The binder covers a surface of the bacterial addiction module toxin RelE that consists mostly of loops, where exposed hydrophobic side chains lie among lysines, asparagines and accessible backbone groups. All structures here are models, and every effect on binding is a computed estimate that no experiment has checked.

Target sequence: MAFQVELHPEAVRDFDALDGSVQKEVAKKIDALSENPFLGKPLGNKLGMDLTGFFKLYAARKKYRIVYRLLKDRLEVVEIIGIGKREKEKIYKLIVRRLQDLNNTL

Starting minibinder, 71 residues in three helices: SSEAEKALATRQGRRFLASFAFAISLARRKGFSREEFANFADEFEEYQAAFERFLRTGDVDRFFRWERSLN

A model of the two together, with the target as the first chain:
């Protein structure tokens, strides 16, 4: 079973900035998502940030998070929105900002 | 006010459960076993129970506090 994985442009930058060993571990997790996107945990409302429809998956010994969603109207696509260190809710705030910026820039 | 907060909680809860339902439907269509999406299924049941309690009691503060603790 396979899903197509697409990285948001800012998530490509997140990935490229990772240290090489972390990058390899994250790449393995991204490959795992293409086989089973239900490995992650669903996100909900967090401190007024509505992340409904998004998921998280830990990587690199739980030091990093991959935030992604499943697209309903495209051939079983997993869209990765961001990758970042596990530091409380920092990445979730970043994701919300990225989604707002994308609506403005196309 | 309290009515606006209850309306918000109702909309958010329905949206979240619908997101789960979509994901579960997709998992079943793709032939995933219960074990392969167990975390999904368990969290869906917990959320559904909390949301049903909110609908029964009207306690929006308890529901929001619980929902924020999920992550």
């Amino acid at each position: 079973m396979a899903f197509q994985v697409e990285l948001h442009p800012e998530a490509v930058r997140d990935f490229d900035a990772l240290d090489g060993s972390v990058q390899k571990e994250v790449a393995k997790k991204i490959d795992a998502l293409s086989e089973n996107p239900f490995l992650g945990k669903p996100l909900g409302n967090k401190l007024g940030m509505d992340l409904t429809g998004f998921f998280k998956l830990y990587a690199a010994r739980k030091k990093y998070r991959i935030v992604y969603r499943l697209l309903k109207d495209r051939l079983e696509v997993v869209e990765i929105i961001g990758i970042g260190k596990r530091e409380k809710e920092k990445i979730y705030k970043l994701i919300v900002r990225r989604l707002q910026d994308l609506n403005n820039t196309l | 006010s309290s009515e606006a907060e209850k309306a918000l909680a109702t909309r958010q809860g329905r949206r979240f459960l619908a997101s789960f339902a979509f994901a579960i439907s997709l998992a079943r269509r793709k032939g995933f076993s219960r074990e392969e999406f167990a975390n999904f299924a368990d969290e869906f049941e917990e959320y559904q129970a909390a949301f049903e309690r909110f609908l029964r009691t009207g306690d929006v503060d308890r529901f929001f506090r619980w929902e924020r603790s999920l992550n």

At the outset, binder residues L26, A27, F32, F37 and F40 gather around target F38, while binder F16, F20, F40 and E43 meet target P42. Binder R15, K30 and E43 form salt bridges with target D50, E76 and K41, respectively. Each round mutates the running best, initially this design, and is judged against it.

Round 1, F32L/R68E, is predicted to be strongly deleterious. Beforehand, binder loop residue F32 rests against target F3, N36 and F38, and R68 in helix 3 has a backbone hydrogen bond with target K46. The variant cannot be placed reliably on the target. Either the lost ring or the reversed charge could be responsible, and neither mutation is kept.

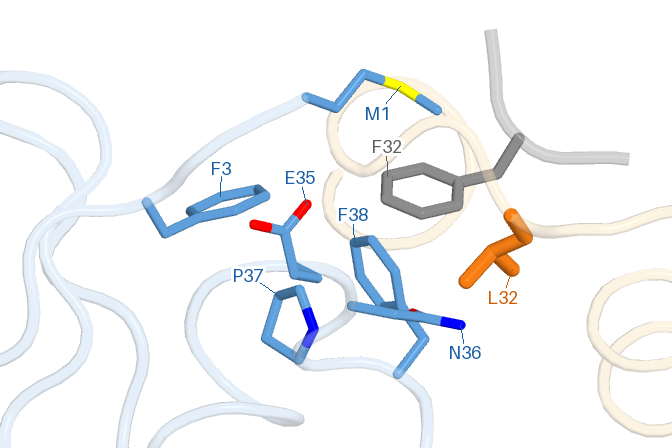
F32L laid onto the earlier pose near target F3, N36 and F38, with the old side chain gray, the new one orange and target residues blue. The close-ups each come from a single predicted structure, whose polar contacts are dashed; the discussion ignores those that don't recur across predictions.

In round 2, F16H/F40V/L70H makes the modelled interaction much stronger. In helix 1, H16 stays against target G44 and T52 and hydrogen-bonds to the target L43 backbone, which a phenylalanine side chain cannot do. V40 in helix 2 retains target F38 and P42 but gives up F55. Binder position 70 in helix 3, previously without a steady partner, gains a backbone hydrogen bond with target K41. Binder S19 and N39 also bond to the backbone of target G53 and L39, respectively. Satisfying exposed backbone may explain the gain, though no single mutation can be credited. All three are carried forward.

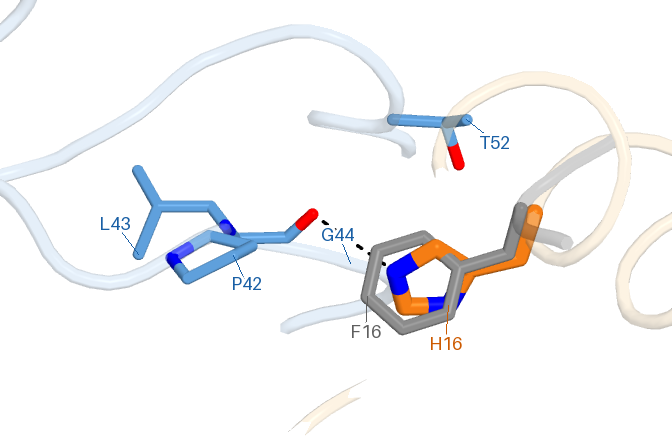
F16H with target P42, L43, G44 and T52.

Q12S, in round 3, is predicted to diminish binding and is dropped. The helix 1 glutamine lies against target N45 and hydrogen-bonds to it, whereas serine hardly reaches it. The bonds from binder H16 to target L43 and binder E67 to target N45 also disappear, suggesting that the shorter side chain unsettles a small polar network.

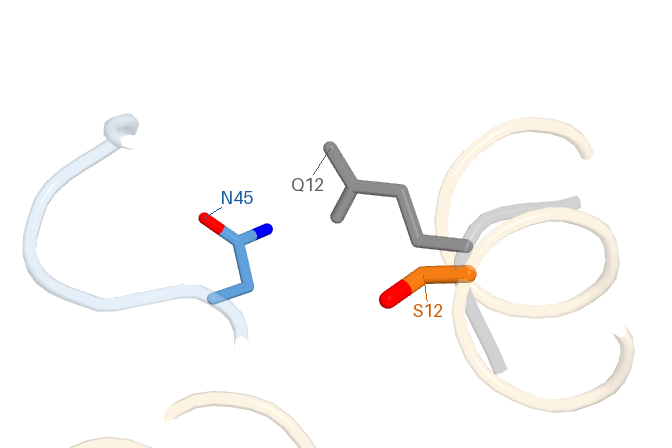
Q12S beside target N45.

Round 4 introduces F22W/F64R, and the variant is predicted to bind more tightly. In helix 1, F22 contacts target K72 and L75, while W22 contacts target L70 and K72. In helix 3, R64 just grazes target N45, where F64 had no steady contact. The broad indole may suit these aliphatic side chains, although its effect is not isolated. The pair joins the running best, even though binder Q12 loses target N45 and binder S19 loses its bond to target G53.

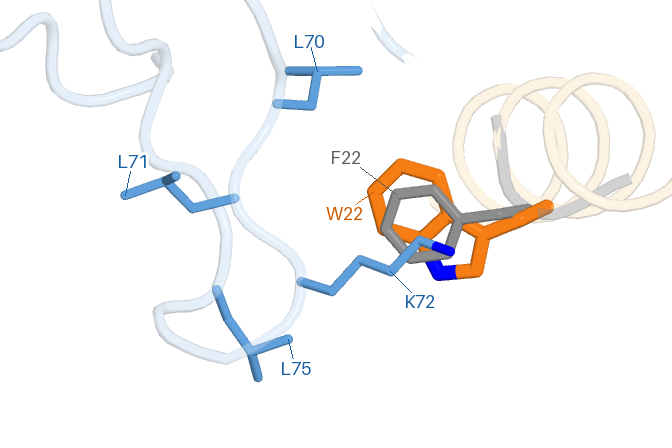
F22W with target L70, L71, K72 and L75.

R64S in round 5 is predicted to be neutral. Serine gives up the marginal contact with target N45, and binder E67 loses its hydrogen bond to that residue. Arginine stays, but seems to contribute little of its own to the interface.

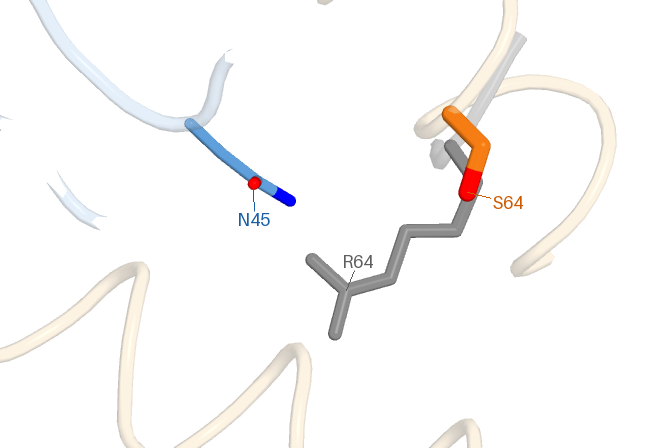
R64S and target N45.

With N39I in round 6, the modelled interaction is essentially unchanged. This helix 2 position exchanges a hydrogen bond to the target L39 backbone for nonpolar contact with target K41, while binder N71 gains a bond to the target N45 backbone. The gains and loss may cancel, and N39 is retained.

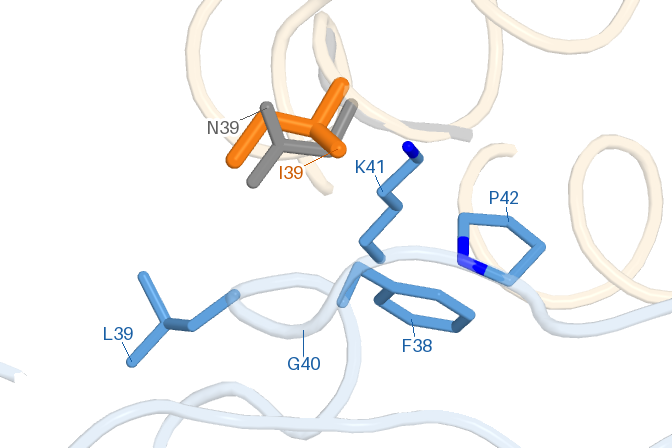
N39I along the target loop from F38 to P42.

The round 7 variant, L26F, is predicted to bind more weakly. Leucine in helix 1 touches target F38, and phenylalanine additionally reaches target F3, L70 and L75. These wider contacts do not explain the decline, though a rigid ring may fit the space poorly. Leucine stays.

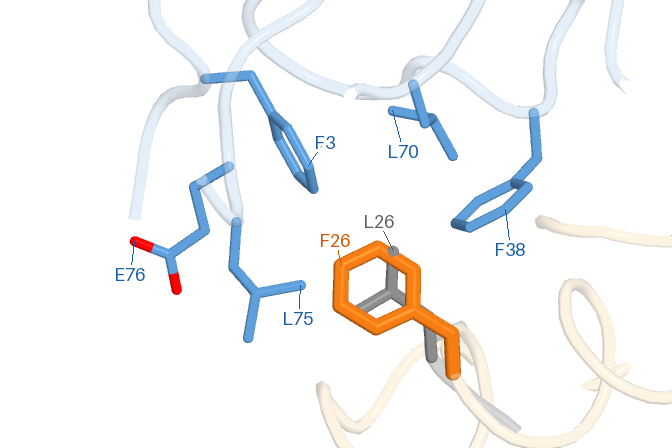
L26F among target F3, F38, L70 and L75.

Round 8 combines F32V/F37V/N71W, and the modelled interaction gets much weaker. Binder V32 keeps target F38 but loses F3 and N36, V37 in helix 2 still touches target F38, and binder L26 loses that contact. At the binder's C terminus, W71 spreads over target L43, G44 and N45, keeping a backbone hydrogen bond with target K46 but losing the one with K56. Thinner cover around target F38 is a plausible cause, although the tryptophan may share the blame. The set is discarded.

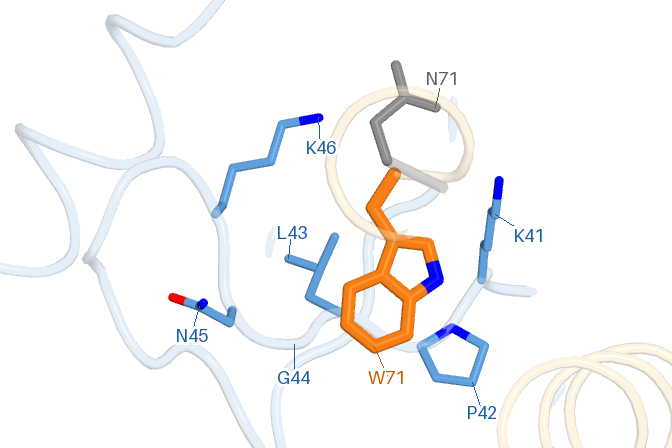
N71W beside target L43, G44, N45 and K46.

F20L/A27L/N39E, in round 9, is predicted to diminish binding sharply and is not kept. In helix 1, L20 and L27 preserve their predecessors' contacts with target P42 and F38, respectively. E39 loses the hydrogen bond to the target L39 backbone and only skims that loop. Binder F32 and F37 both lose target F38, perhaps because a leucine in place of the small A27 crowds them out.

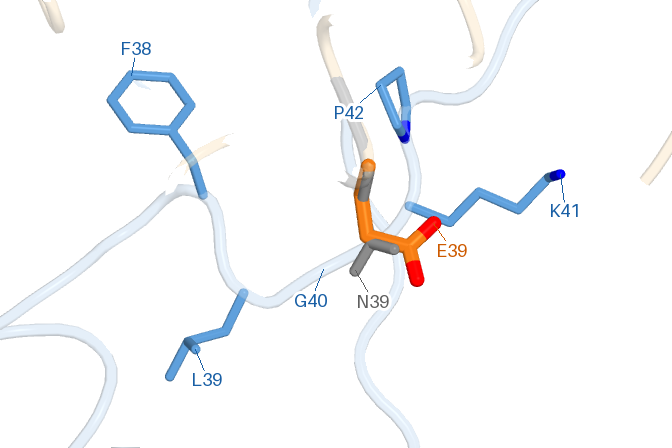
N39E near target F38, L39, G40, K41 and P42.

Round 10 tests E43Y, which is predicted to be neutral. Tyrosine in helix 2 keeps the contact with target P42 but forfeits the salt bridge to target K41, and binder F20 also leaves target P42. New contacts elsewhere, including binder F32 with target P37, may compensate. E43 remains, though its salt bridge looks dispensable.

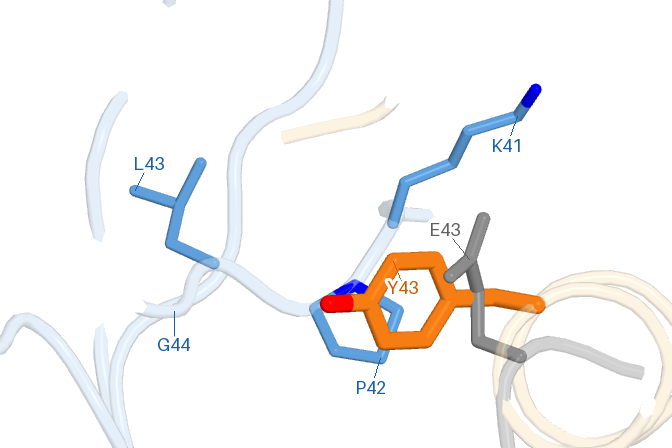
E43Y with target K41, P42, L43 and G44.

L26V leaves predicted binding about the same in round 11. Valine touches target F38 just as leucine does, so a smaller aliphatic side chain appears sufficient where the aromatic one was unfavorable. The running best keeps L26.

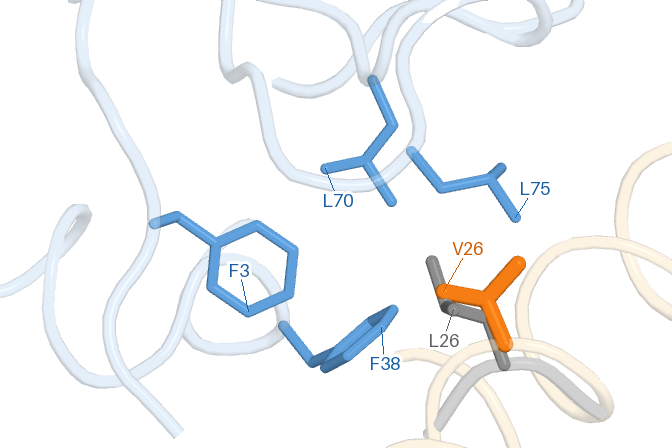
L26V among target F3, F38, L70 and L75.

In round 12, L26I/E67S is predicted to be highly deleterious. Binder I26 holds target F38 and adds L75, while S67 in helix 3 loses the hydrogen bond to target N45. Binder H16, K30 and E43 also lose packing against the target. The cause is unclear, since position 26 tolerates valine and the E67 bond vanished without penalty in round 5. Neither mutation is adopted.

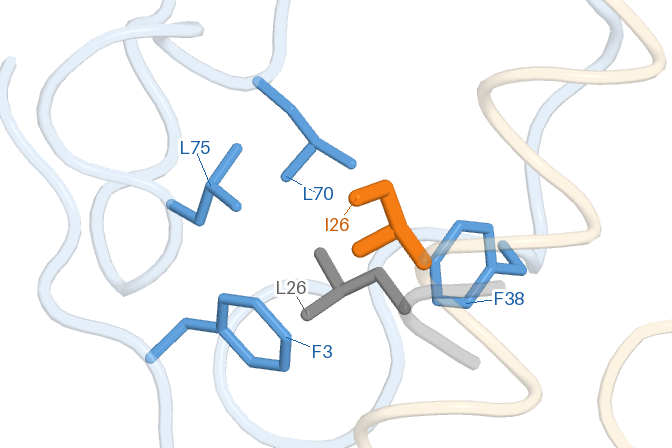
L26I with target F3, F38, L70 and L75.

Round 13 brings H16D/F32E/E67L, a variant predicted to bind far more weakly. In the running best, binder H16 touches target T52, F32 covers target F3, N36 and F38, and E67 bonds to target N45. The variant yields no dependable bound arrangement and is set aside. A carboxylate facing two target phenylalanines is probably costly, but the other mutations may matter too.

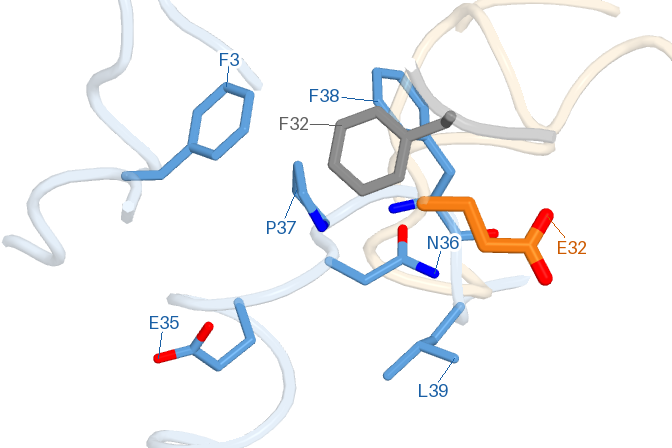
F32E laid onto the earlier pose near target F3, N36 and F38.

The modelled interaction gets weaker with R15N/F20Y/N71D in round 14. N15 in helix 1 loses the salt bridge to target D50, while Y20 still meets target P42. Binder D71 leaves target K46 for salt bridges with target K56 and R65 and hydrogen bonds with target Y58, R86 and Y92. Meanwhile binder H16, W22 and K30 lose their packing against target T52, K72 and E76, respectively. The new terminal contacts may come at the expense of helix 1, and the mutations are dropped.

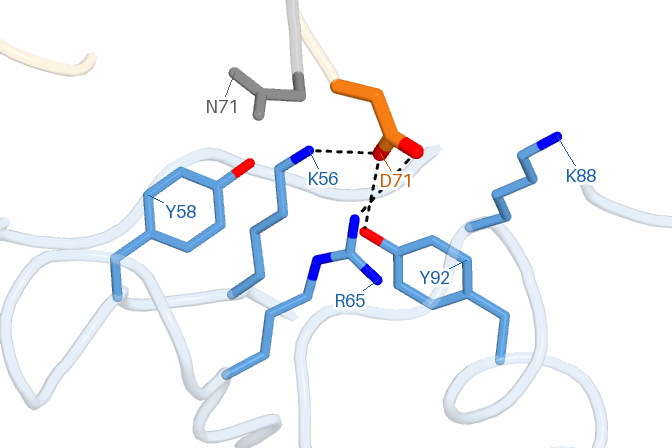
N71D with target K56, Y58, R65 and Y92, the old binder laid onto the new pose.

F20L alone, in round 15, is predicted to boost binding and is carried forward. Leucine meets target P42 as phenylalanine did. Binder N39 gains contact with target K41 as binder E43 loses its salt bridge there, and H16 loses packing against target T52. These shifts do not readily explain the gain. The result does suggest that the round 9 penalty came from A27L, N39E or the combination of mutations.

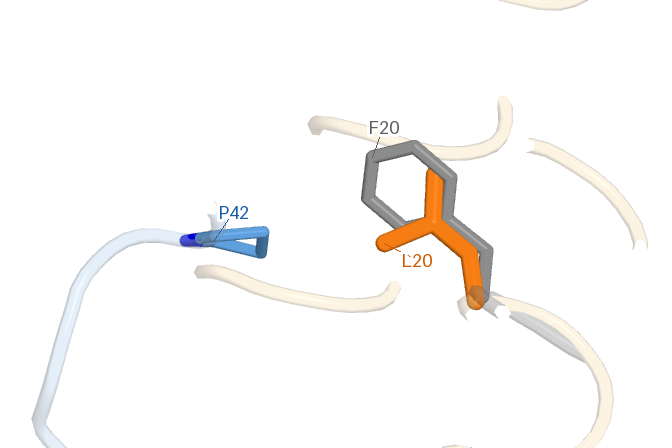
F20L beside target P42.

Round 16 pairs H16Y/L26V and is predicted to be neutral. Binder Y16 replaces histidine's hydrogen bond, now made with target T52, by contact across target P42, L43, G44 and T52. V26 keeps target F38. Broader packing may offset the lost bond, and the running best is unchanged.

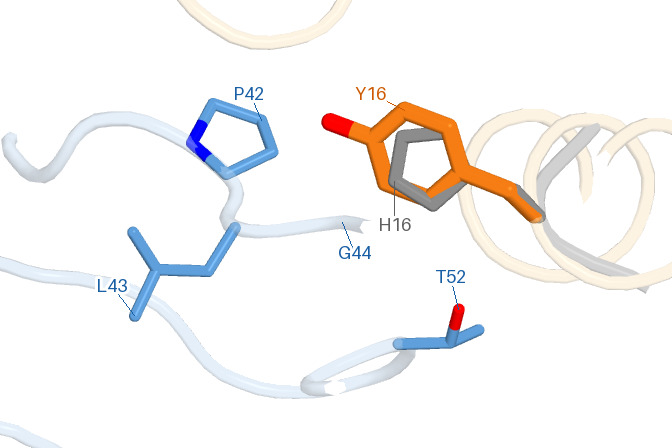
H16Y with target P42, L43, G44 and T52.

For S19Y/E36W/E67Y in round 17, predicted binding is much weaker, and the set is rejected. Beforehand, S19 in helix 1 lightly brushes target T52 and G53, E36 in helix 2 has a backbone hydrogen bond with target N36, and E67 bonds to target N45. No trustworthy complex emerges for the variant. The bulky aromatics may obstruct a close approach, but their effects cannot be separated.

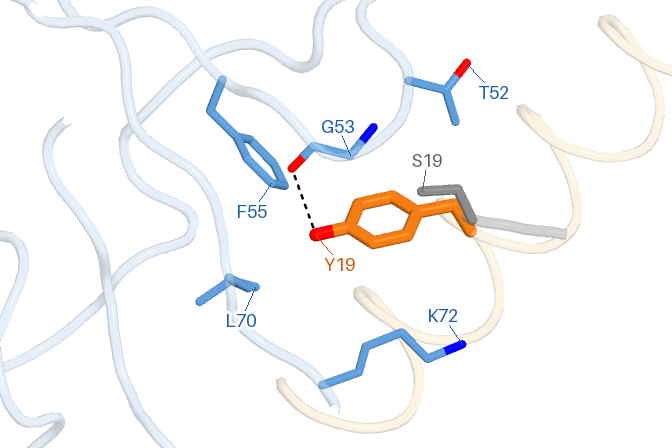
S19Y near target T52, G53, F55, L70 and K72.

The best design overall comes from round 15 and carries F16H/F20L/F22W/F40V/F64R/L70H. It is predicted to bind much more tightly than the start, and its interface is modelled with confidence.

Final sequence: SSEAEKALATRQGRRHLASLAWAISLARRKGFSREEFANVADEFEEYQAAFERFLRTGDVDRFRRWERSHN

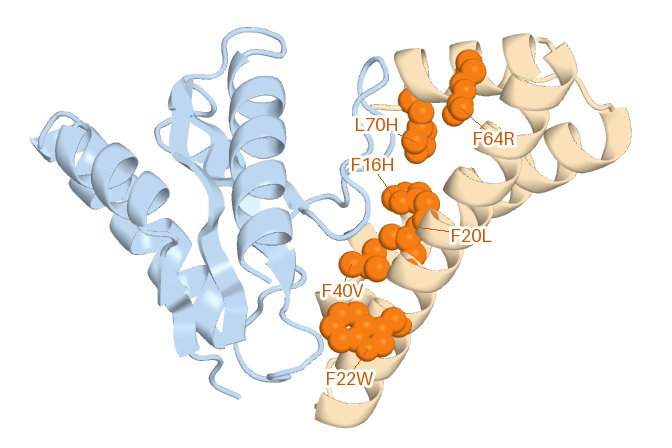
The final complex, with the target pale blue, the binder pale orange and side chains that differ from the start as orange spheres.

The predictions favor a closely fitted hydrophobic collar around target F38: phenylalanines at binder positions 32 and 37, a small residue at 27, and leucine or valine at 26. Only position 26 among these was varied alone, so the other preferences are tentative. Over target P42, leucine is preferred to phenylalanine at binder position 20. Valine at 40 belongs to a favorable combination, as does tryptophan at 22, which faces target L70, K72 and L75.

Around this core, the favored binder offers polar partners: R15 for target D50, K30 for target E76, and H16 for target T52, though tyrosine also appears acceptable at 16. Near target N45, glutamine is preferred to serine at binder position 12, and E67 is prudent to keep. Binder positions 39, 43 and 64 each tolerate a quite different side chain. The models argue against phenylalanine at 26 and, less directly, against smaller or charged residues at 32, added bulk at 27, and large aromatics placed together at 19, 36 and 67.